An arginine sits in a helix of the target, between a glutamate and an aspartate, with a long stem suited to packing and a charged tip suited to hydrogen bonding. The target is an RNA methyltransferase from a Candidatus Lokiarchaeota archaeon, possibly just one domain of it, and the binder is an antibody Fv.

Target sequence: MKVSLENFDLIITCPRFRERDASAEATYFLAEIGDEEVKVEPIGIPGLLYSKTKLGAFNVIEKLKDYIEDNLVFFEYTLRYIPIEIVVNSTIDNIVEVVDKLKDKIDEEETFRITIEKRHTHIDRNELIDEAAKCVKREVDLDNPDKIILIEIVGDKTGISIIEEGDIISIPILKREEEDIEEEDILPY

Starting heavy and light chains: VH: EVQLVESGGGLVQPGGSLKLSCAASGFSITDAWIHWVRQASGKGLEWVGRIKSKSDNYATAYAASMRGRLTISRDDSKNTAFLQMNSLKSDDTAMYYCVIDGSFELDQWGQGTLVTVSS VL: DIVMTQSPLSLSVTPGEPASISCRSSQSLLYLPFITRLEWYLQKPGQSPQPLIYLVRFRASGVPDRFSGSGSGTDFTLKIIRVEAEDAGTYYCMQSLQDPYTFGQGTRLEIK

Modelled complex:
């Protein structure tokens, strides 16, 4: 049976048409770091998977980073691992209410940025940014924020997190960084 | 309530044709692959074939013993899949299950519909 | 076609005792370094099959933790730690590595 979208704390991205391979890969790796009962399932939008973890979103990210140190080469189909704190129905009012609830995770002297990923929605991006920014009352820094208000809109459901830059795992970025450290390596293709 | 219900089974003569239906309710089949699995009385399970989702261009596959005699199709707008069987033989007599493949395993099975091929 | 061979084909177990069912494939079911396409299904008397284990070792939804799967390559095992009366039925392994998907012959588990 399909896991309910209402209850996720992790979004995982993959190449289009590789969702089943990426689901199996992610499920295996989450089991390796301690969640033997999780399923990572396609959302029904190309390139997107989701799960509800026992470990909690940020703990998953921390443990997965440790696992990746020795196992990066085995990540073939999953691209990004994105932690989600709260899921609501996709309306500006609901999203802003969550941002207001989470804003205390941004210290008064910290700067922030709002990052929105929209999928299958009519929500106006500029209106959402304006309304969400009104309630935060911190300084904006679009280039080097201390915190990011992440808004992941997936049709009728939206995931929201307060994160730092390194809280999203990007396998392609990590593989490029590993290549830079090895110097002089040139991929055949 | 999640249900998967086959219909269209019955008694048919050898050489005849039969079209089975598989109707889903309580969930959408749009992103799922749909399999047909059969079981002769007192025997094991035999995979018959599969149709993939729209994102996989509805690609089909069939067991070798059934190739050329079967067509699996789906109508996502009616939340229904179909198994057209032609040139039926007596050893096609079995319970036919419609099965949803939700990415990891064959997770939702219908109750089955009985096909009897007898003269 | 990949041939799946189960043993034993029939098993009678006292409630509370362990059970173990073997499945062997005619070729490796390894798809990726850590992904092996081997599944287990249970058909209780008079019922449709239901999923039990996927990817060798992960329990399907609602499956009690007394069920476990293990194995690699071509050799796989389903274990039941303490058999209960409700576990009676026929167990099938299946490969989903390549078309056509193929099942083992089944193992009938009876409770004494």
């Amino acid at each position: 049976m399909k896991v309910s979208l209402e209850n996720f704390d992790l979004i995982i991205t993959c190449p289009r048409f590789r969702e089943r391979d990426a689901s199996a890969e992610a499920t295996y790796f989450l089991a390796e770091i301690g969640d033997e009962e999780v399923k990572v399932e396609p959302i029904g939008i190309p390139g997107l998977l989701y799960s509800k973890t026992k470990l909690g979103a940020f703990n998953v990210i921390e443990k997965l980073k440790d696992y990746i140190e020795d196992n990066l080469v085995f990540f073939e189909y999953t691209l990004r691992y994105i932690p989600i704190e709260i899921v609501v129905n996709s309306t500006i009012d609901n999203i802003v209410e969550v941002v207001d609830k989470l804003k205390d995770k941004i210290d008064e002297e910290e700067t922030f940025r709002i990052t929105i990923e929209k999928r299958h929605t009519h929500i106006d991006r500029n209106e959402l940014i304006d309304e969400a920014a009104k309630c935060v009352k911190r300084e904006v820094d679009l280039d080097n924020p201390d915190k990011i208000i992440l808004i992941e809109i997936v049709g009728d459901k939206t995931g929201i997190s307060i994160i730092e830059e390194g809280d999203i795992i990007s396998i392609p970025i990590l593989k490029r960084e590993e290549e830079d450290i090895e110097e002089e390596d040139i991929l055949p293709y | 309530e999640v249900q998967l219900v086959e219909s269209g089974g019955g008694l048919v003569q050898p050489g005849g044709s039969l079209k089975l239906s598989c109707a889903a309710s309580g969930f959408s089949i749009t992103d799922a692959w749909i399999h047909w699995v059969r079981q002769a009385s007192g025997k094991g399970l035999e995979w018959v074939g599969r149709i993939k989702s729209k994102s996989d261009n509805y690609a089909t596959a069939y067991a070798a013993s059934m190739r050329g005699r079967l067509t699996i199709s789906r109508d996502d707008s009616k939340n229904t899949a179909f198994l057209q069987m032609n040139s039926l033989k007596s050893d096609d007599t079995a319970m036919y299950y419609c099965v949803i493949d939700g990415s990891f395993e064959l997770d939702q099975w219908g109750q089955g519909t009985l096909v009897t091929v007898s003269s | 076609d990949i041939v799946m061979t189960q043993s034993p084909l029939s098993l009678s177990v006292t409630p509370g005792e362990p059970a173990s069912i073997s499945c062997r494939s005619s070729q490796s079911l390894l798809y990726l370094p850590f992904i092996t396409r081997l599944e287990w299904y249970l058909q209780k008397p008079g019922q449709s099959p239901q999923p039990l284990i996927y990817l060798v070792r992960f329990r399907a939804s609602g499956v009690p933790d007394r069920f476990s799967g293990s194995g690699s390559g071509t050799d796989f095992t389903l274990k039941i730690i303490r058999v209960e009366a409700e576990d009676a039925g026929t167990y099938y392994c299946m490969q989903s590595l390549q078309d056509p998907y193929t099942f083992g012959q089944g193992t009938r588990l009876e409770i004494k």

Residues are numbered sequentially along each chain, not by an antibody scheme. All structures, and all verdicts on whether a change helps, harms or preserves binding, come from computation rather than measurement. Each trial modifies the template, meaning the best design so far, and is compared with it.

## Trial 1: heavy 103, light 58

Changing heavy serine 103 to glycine and light phenylalanine 58 to tyrosine gives a poorer predicted binder. Glycine makes CDR-H3 more flexible, while tyrosine adds a hydroxyl to a ring in CDR-L2. Neither the starting design nor this variant can be placed reliably on the target, so no contacts explain the result.

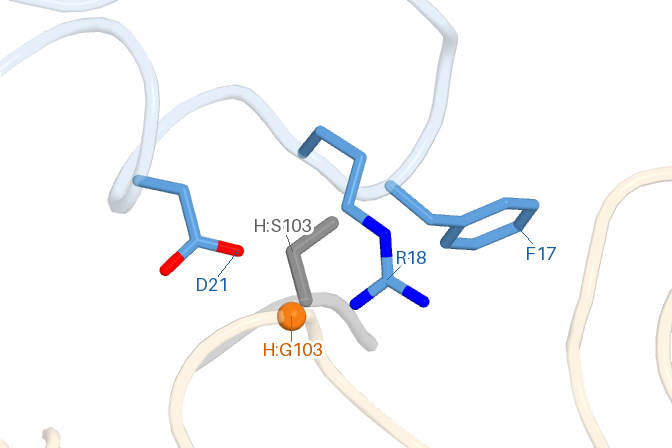
Heavy serine 103 to glycine near target Phe17, Arg18 and Asp21, with the old binder laid onto the new pose, the old side chain gray, the new residue orange and the target's residues blue. These views use one predicted model apiece and draw its polar contacts as dashes; the description keeps to bonds found in a majority of the models.

## Trial 2: heavy 103

With heavy serine 103 to glutamate, predicted affinity falls. A small neutral side chain in CDR-H3 becomes a longer, negative one. The binding geometry is still uncertain, so it is unclear whether size or charge matters.

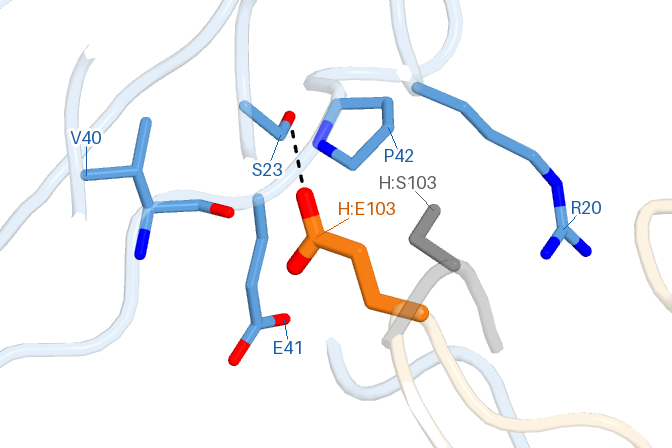
Heavy serine 103 to glutamate, with target Arg20, Ser23, Glu41 and Pro42.

## Trial 3: heavy 32, light 54

Heavy alanine 32 to tryptophan, paired with light tyrosine 54 to glutamate, is computed to be unfavorable. The first adds bulk to CDR-H1, and the second trades a framework ring for a carboxylate. Without a dependable complex or a separate test of each, the cause stays open.

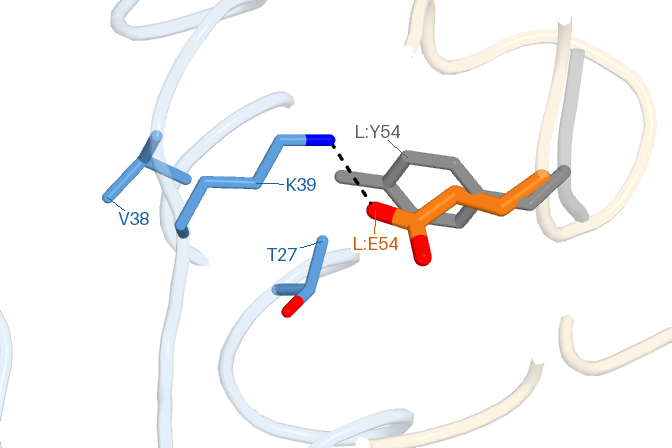
Light tyrosine 54 to glutamate beside target Thr27, Val38 and Lys39.

## Trial 4: light 55

Light leucine 55 to alanine is predicted to be roughly neutral. Most of a hydrophobic CDR-L2 side chain is removed, but neither version has a settled position on the target, so this says little about the leucine's value in a formed interface. The template keeps it.

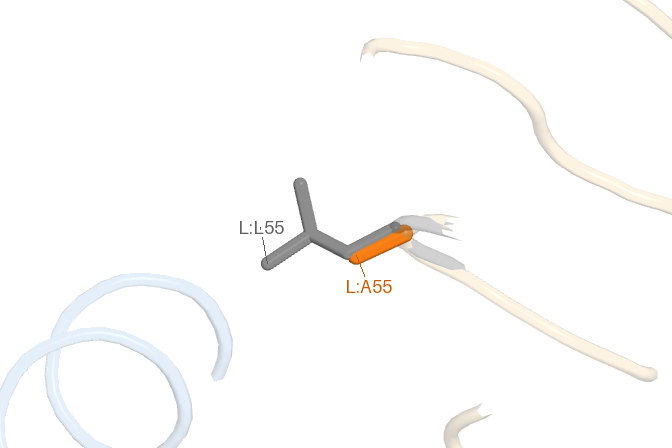
Light leucine 55 to alanine, with the old binder laid onto the new pose and no target residue near enough to draw.

## Trial 5: heavy 32 and 101

The design carrying heavy alanine 32 to threonine and heavy aspartate 101 to threonine ranks lower. CDR-H1 and CDR-H3 each gain a branched polar side chain, and CDR-H3 loses a negative charge. Placement remains too doubtful to suggest a reason.

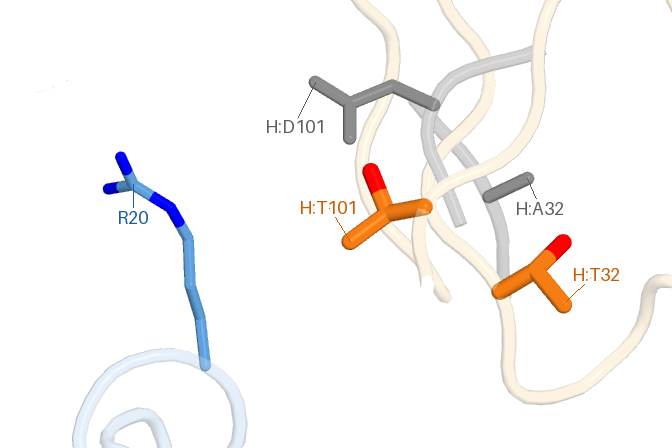
Heavy aspartate 101 to threonine and heavy alanine 32 to threonine, with target Arg20.

## Trial 6: heavy 33

Heavy tryptophan 33 to isoleucine is predicted to be deleterious. This CDR-H1 position stays hydrophobic but gives up a broad aromatic face. That face may be useful, though there are no trustworthy contacts here to show it. The starting design is still the template.

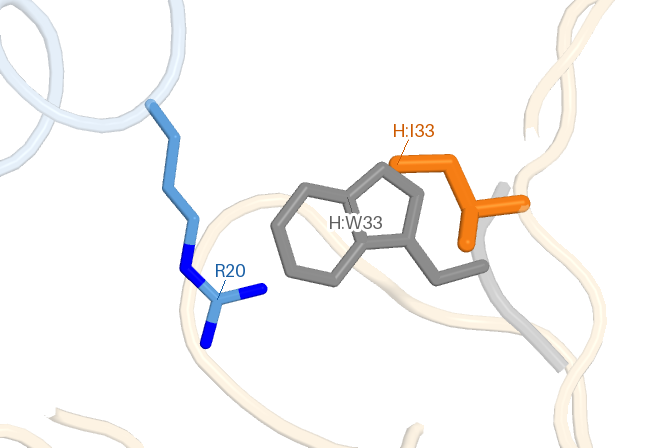
Heavy tryptophan 33 to isoleucine next to target Arg20.

## Trial 7: heavy 55

On changing heavy serine 55 to isoleucine, predicted affinity rises. The Fv now takes a well-defined position, in which this CDR-H2 side chain rests against Pro46 in a target loop. A proline ring offers a nonpolar surface that suits isoleucine better than a small hydroxyl, and the contact plausibly helps anchor the complex. Heavy Ile55 enters the template.

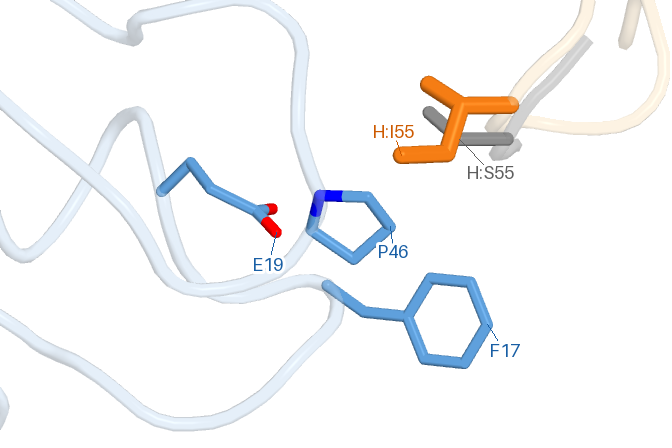
Heavy serine 55 to isoleucine, with target Phe17, Glu19 and Pro46.

## Trial 8: light 37

Light arginine 37 to tyrosine makes a better predicted binder. In CDR-L1, the arginine forms a salt bridge with target Asp21, and the tyrosine keeps that partner through a hydrogen bond. Next to Asp21 is target Arg20, the helical arginine between two acids, so a neutral donor may fit this mixed patch better than a cation.

The surrounding interface also shifts. Hydrogen bonds appear from the heavy Ser103 backbone to target Arg20, from light Tyr31 to target Arg18, and from the light Leu32 backbone to target Tyr77. Heavy Phe104 loses contact with target Thr27, Lys39 and Val40. Some of the benefit may come from this rearrangement, and light Tyr37 is carried forward.

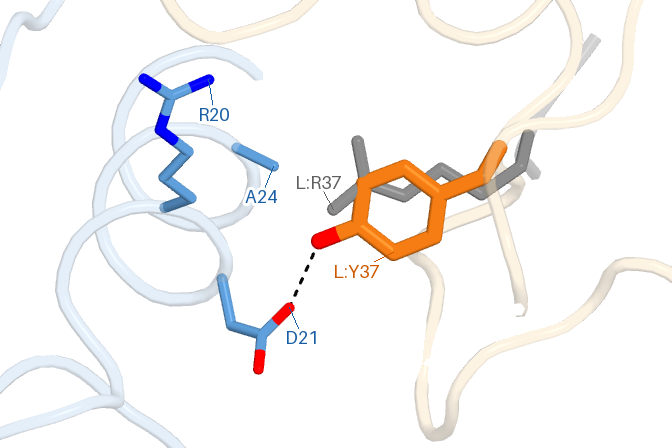
Light arginine 37 to tyrosine beside target Arg20, Asp21 and Ala24.

## Trial 9: heavy 104, light 31

Together, heavy phenylalanine 104 to valine and light tyrosine 31 to histidine are computed to be favorable. In CDR-H3, the phenylalanine touches target Ser23 and Ala24, whereas valine touches only Ala24. Heavy Ser103 now meets target Pro42 and light Leu55 meets target Thr27, as though a smaller side chain lets its neighbors settle closer.

In CDR-L1, the tyrosine hydrogen bonds to target Arg18 and Asp21 and lies against Asp21 and Tyr77. Histidine gives up the Arg18 bond and the packing against Asp21, but hydrogen bonds to both Asp21 and Tyr77 while still resting on the latter. Its compact ring has two nitrogens, which suits such a bridging role. Both changes join the template, and neither can be credited alone.

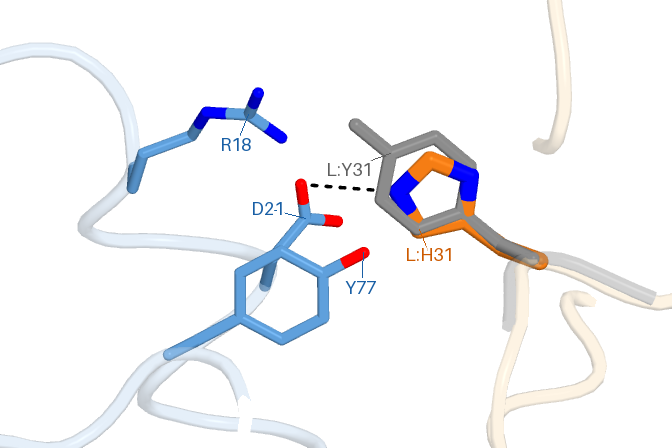
Light tyrosine 31 to histidine among target Arg18, Asp21 and Tyr77.

## Trial 10: light 58

Light phenylalanine 58 to tyrosine, now by itself, ranks lower. The phenylalanine covers Thr27, Tyr28 and Ala31 on the target helix. Tyrosine retains Thr27 and Ala31 but loses Tyr28, and light Pro33 parts from target Glu76. The added hydroxyl finds no hydrogen bond on the target, so it may displace the ring or shed water without compensation.

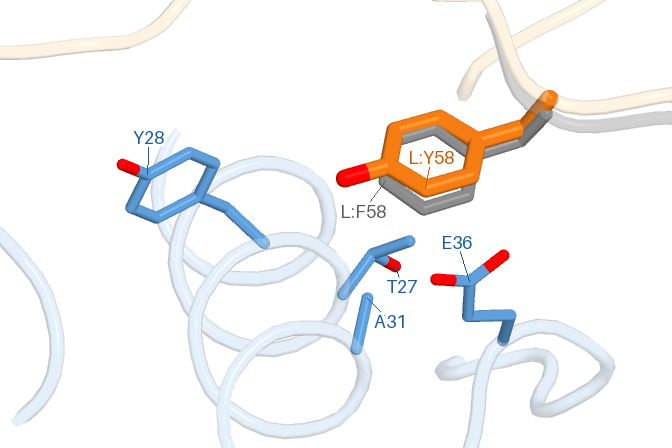
Light phenylalanine 58 to tyrosine, with target Thr27, Tyr28, Ala31 and Glu36.

## Trial 11: heavy 28, light 37

With heavy serine 28 to glycine and light tyrosine 37 to aspartate, predicted affinity falls sharply. The complex no longer has a reliable geometry. In the template, heavy Ser28 of CDR-H1 makes no persistent target contact, while light Tyr37 hydrogen bonds to target Asp21 and leans on Ala24. Aspartate would remove that ring and put a negative charge near Asp21. This is the likelier cause, although an effect of glycine on its loop cannot be excluded.

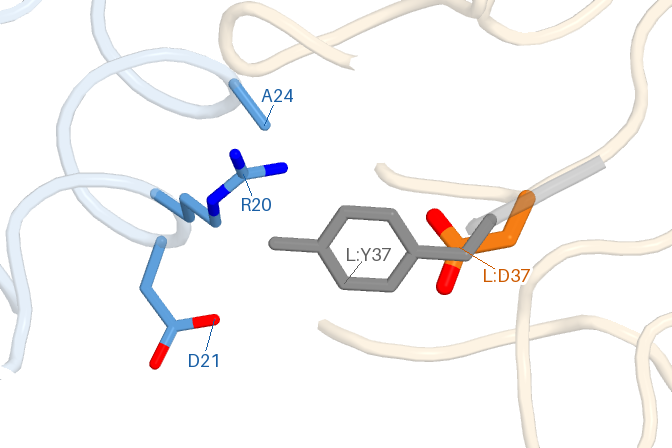
Light tyrosine 37 to aspartate near target Arg20, Asp21 and Ala24.

## Trial 12: heavy 101, light 58

Combining heavy aspartate 101 to threonine with light phenylalanine 58 to methionine yields a poorer predicted binder. Neither residue at heavy 101 engages the target consistently. The methionine keeps target Thr27 and Ala31 and reaches Glu36, but misses Tyr28.

CDR-H3 also rearranges. Heavy Ser103 moves from target Pro42 to Lys39, heavy Val104 leaves target Ala24, and heavy Glu105 switches its salt bridge from target Lys39 to Arg20. The cost could lie in the missing ring, the altered loop or both, and neither change is kept.

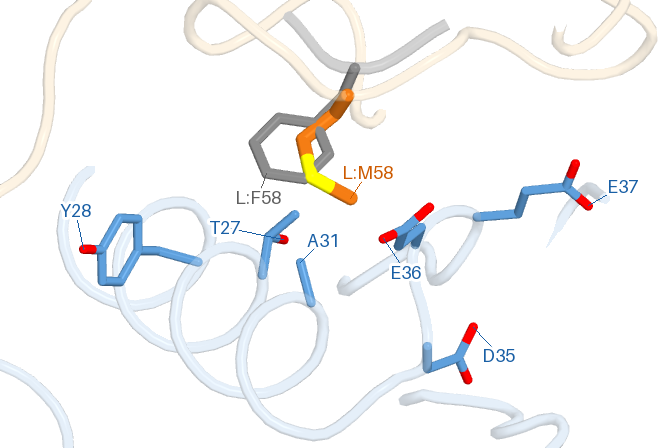
Light phenylalanine 58 to methionine, with target residues including Thr27, Tyr28, Ala31 and Glu36.

## Trial 13: light 37

Reverting light tyrosine 37 to arginine is predicted to be strongly deleterious. The salt bridge with target Asp21 returns, but the positive charge now lies close to target Arg20. Light His31 loses both its hydrogen bond and its packing with target Tyr77, and the heavy Ile55 backbone loses a hydrogen bond to target Arg16. Repulsion and these wider losses appear to outweigh the ion pair, so a salt bridge has to be judged along with its neighbors.

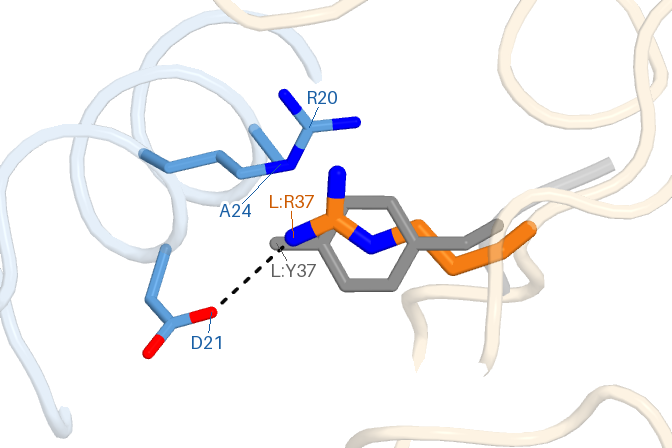
Light tyrosine 37 to arginine beside target Arg20, Asp21 and Ala24.

## Trial 14: light 58

Light phenylalanine 58 to valine ranks far lower. The short side chain reaches only target Thr27, leaving Tyr28 and Ala31, and heavy Ser103 comes off target Pro42. Light Arg59 replaces light Arg57 in a salt bridge with target Glu36.

A new salt bridge from heavy Asp107 to target Lys39 and new packing of light Tyr54 against target Thr27 do not make up the difference. Hydrophobicity alone seems insufficient at light 58, where the side chain must also extend along the helix. Phenylalanine stays.

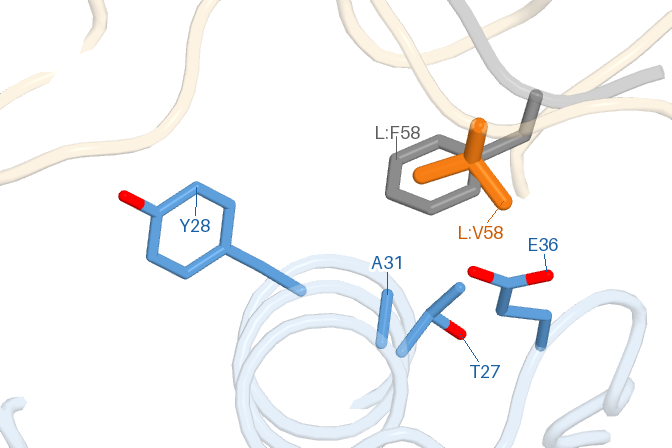
Light phenylalanine 58 to valine, with target Thr27, Tyr28, Ala31 and Glu36.

## Trial 15: heavy 56

Heavy aspartate 56 to tyrosine is predicted to be beneficial. The CDR-H2 aspartate holds a negative charge close to target Glu19. Tyrosine instead hydrogen bonds to that glutamate and sets its ring against target Phe17. Elsewhere, light Tyr54 gains a hydrogen bond to target Lys39. Relief of repulsion and the added contacts probably both contribute, and heavy Tyr56 enters the template.

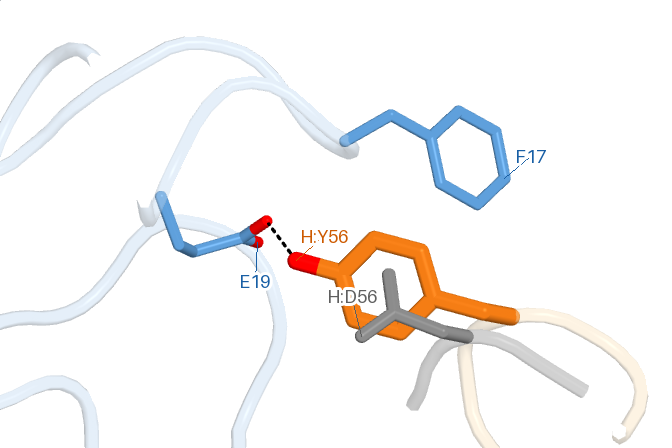
Heavy aspartate 56 to tyrosine next to target Phe17 and Glu19.

## Trial 16: heavy 31 and 55

Heavy aspartate 31 to valine plus heavy isoleucine 55 to leucine leaves predicted affinity about level. In CDR-H1, valine lies against target Gly44 just as aspartate does, and leucine preserves the contact with target Pro46. Heavy Asp107 comes near the like charge of target Glu41. Both changed positions seem tolerant, though opposing effects could be cancelling. The template is unchanged.

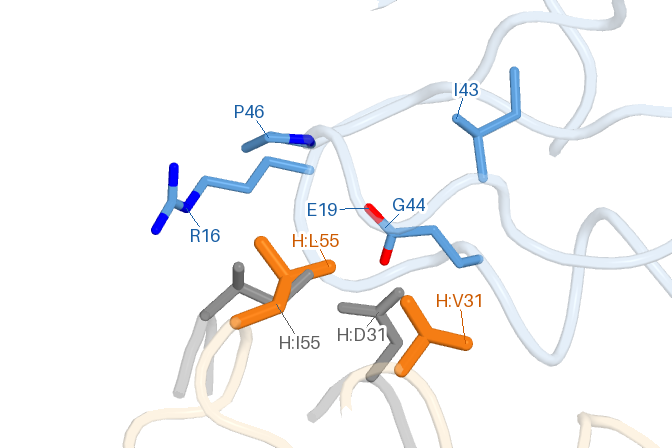
Heavy isoleucine 55 to leucine and heavy aspartate 31 to valine, with target Arg16, Glu19, Ile43, Gly44 and Pro46.

## The final design

The best design is the template from trial 15, which ranks far higher than the start and has a confidently predicted interface. Its new residues are heavy Ile55, Tyr56 and Val104, and light His31 and Tyr37.

Final heavy and light chains: VH: EVQLVESGGGLVQPGGSLKLSCAASGFSITDAWIHWVRQASGKGLEWVGRIKSKIYNYATAYAASMRGRLTISRDDSKNTAFLQMNSLKSDDTAMYYCVIDGSVELDQWGQGTLVTVSS VL: DIVMTQSPLSLSVTPGEPASISCRSSQSLLHLPFITYLEWYLQKPGQSPQPLIYLVRFRASGVPDRFSGSGSGTDFTLKIIRVEAEDAGTYYCMQSLQDPYTFGQGTRLEIK

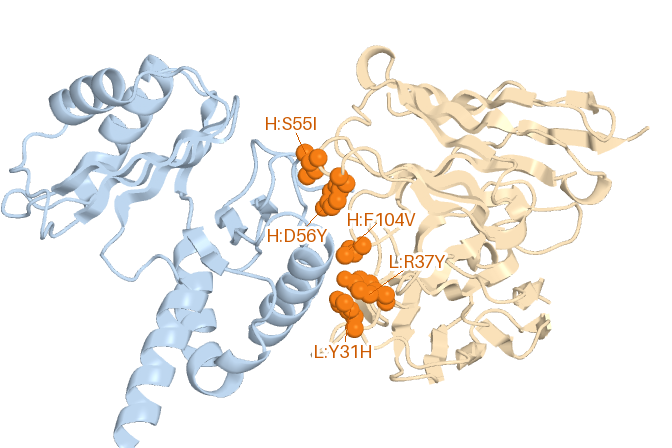
The whole final complex, with the target pale blue, the binder pale orange and side chains that differ from the start as orange spheres.

## What this target wants

Around target Glu19, Arg20 and Asp21, the predictions favor neutral aromatics that can hydrogen bond. Light Tyr37 bonds to Asp21 while lying against Arg20 and Ala24, and heavy Tyr56 serves Glu19 and Phe17. Heavy Trp33 also rests on target Arg20, which takes hydrogen bonds from light Ser96 and the heavy Ser103 backbone. Light His31 and the compact heavy Val104 are favored as a pair.

On either side, the predictions favor nonpolar cover: isoleucine, or perhaps leucine, at heavy 55 over target Pro46, and phenylalanine at light 58 over target Thr27 and Ala31. That ring no longer contacts target Tyr28 in the final model, so Tyr28 may not fully explain the preference. Light Phe34 and Ile35 add packing along the helix, and light Arg57 pairs with target Glu32 and Glu36, though no trial changes these positions.

The predictions argue against tyrosine and especially valine at light 58, and against an acid at heavy 56. They also strongly disfavor arginine, and probably aspartate, at light 37, where either charge has a like-charged target residue nearby.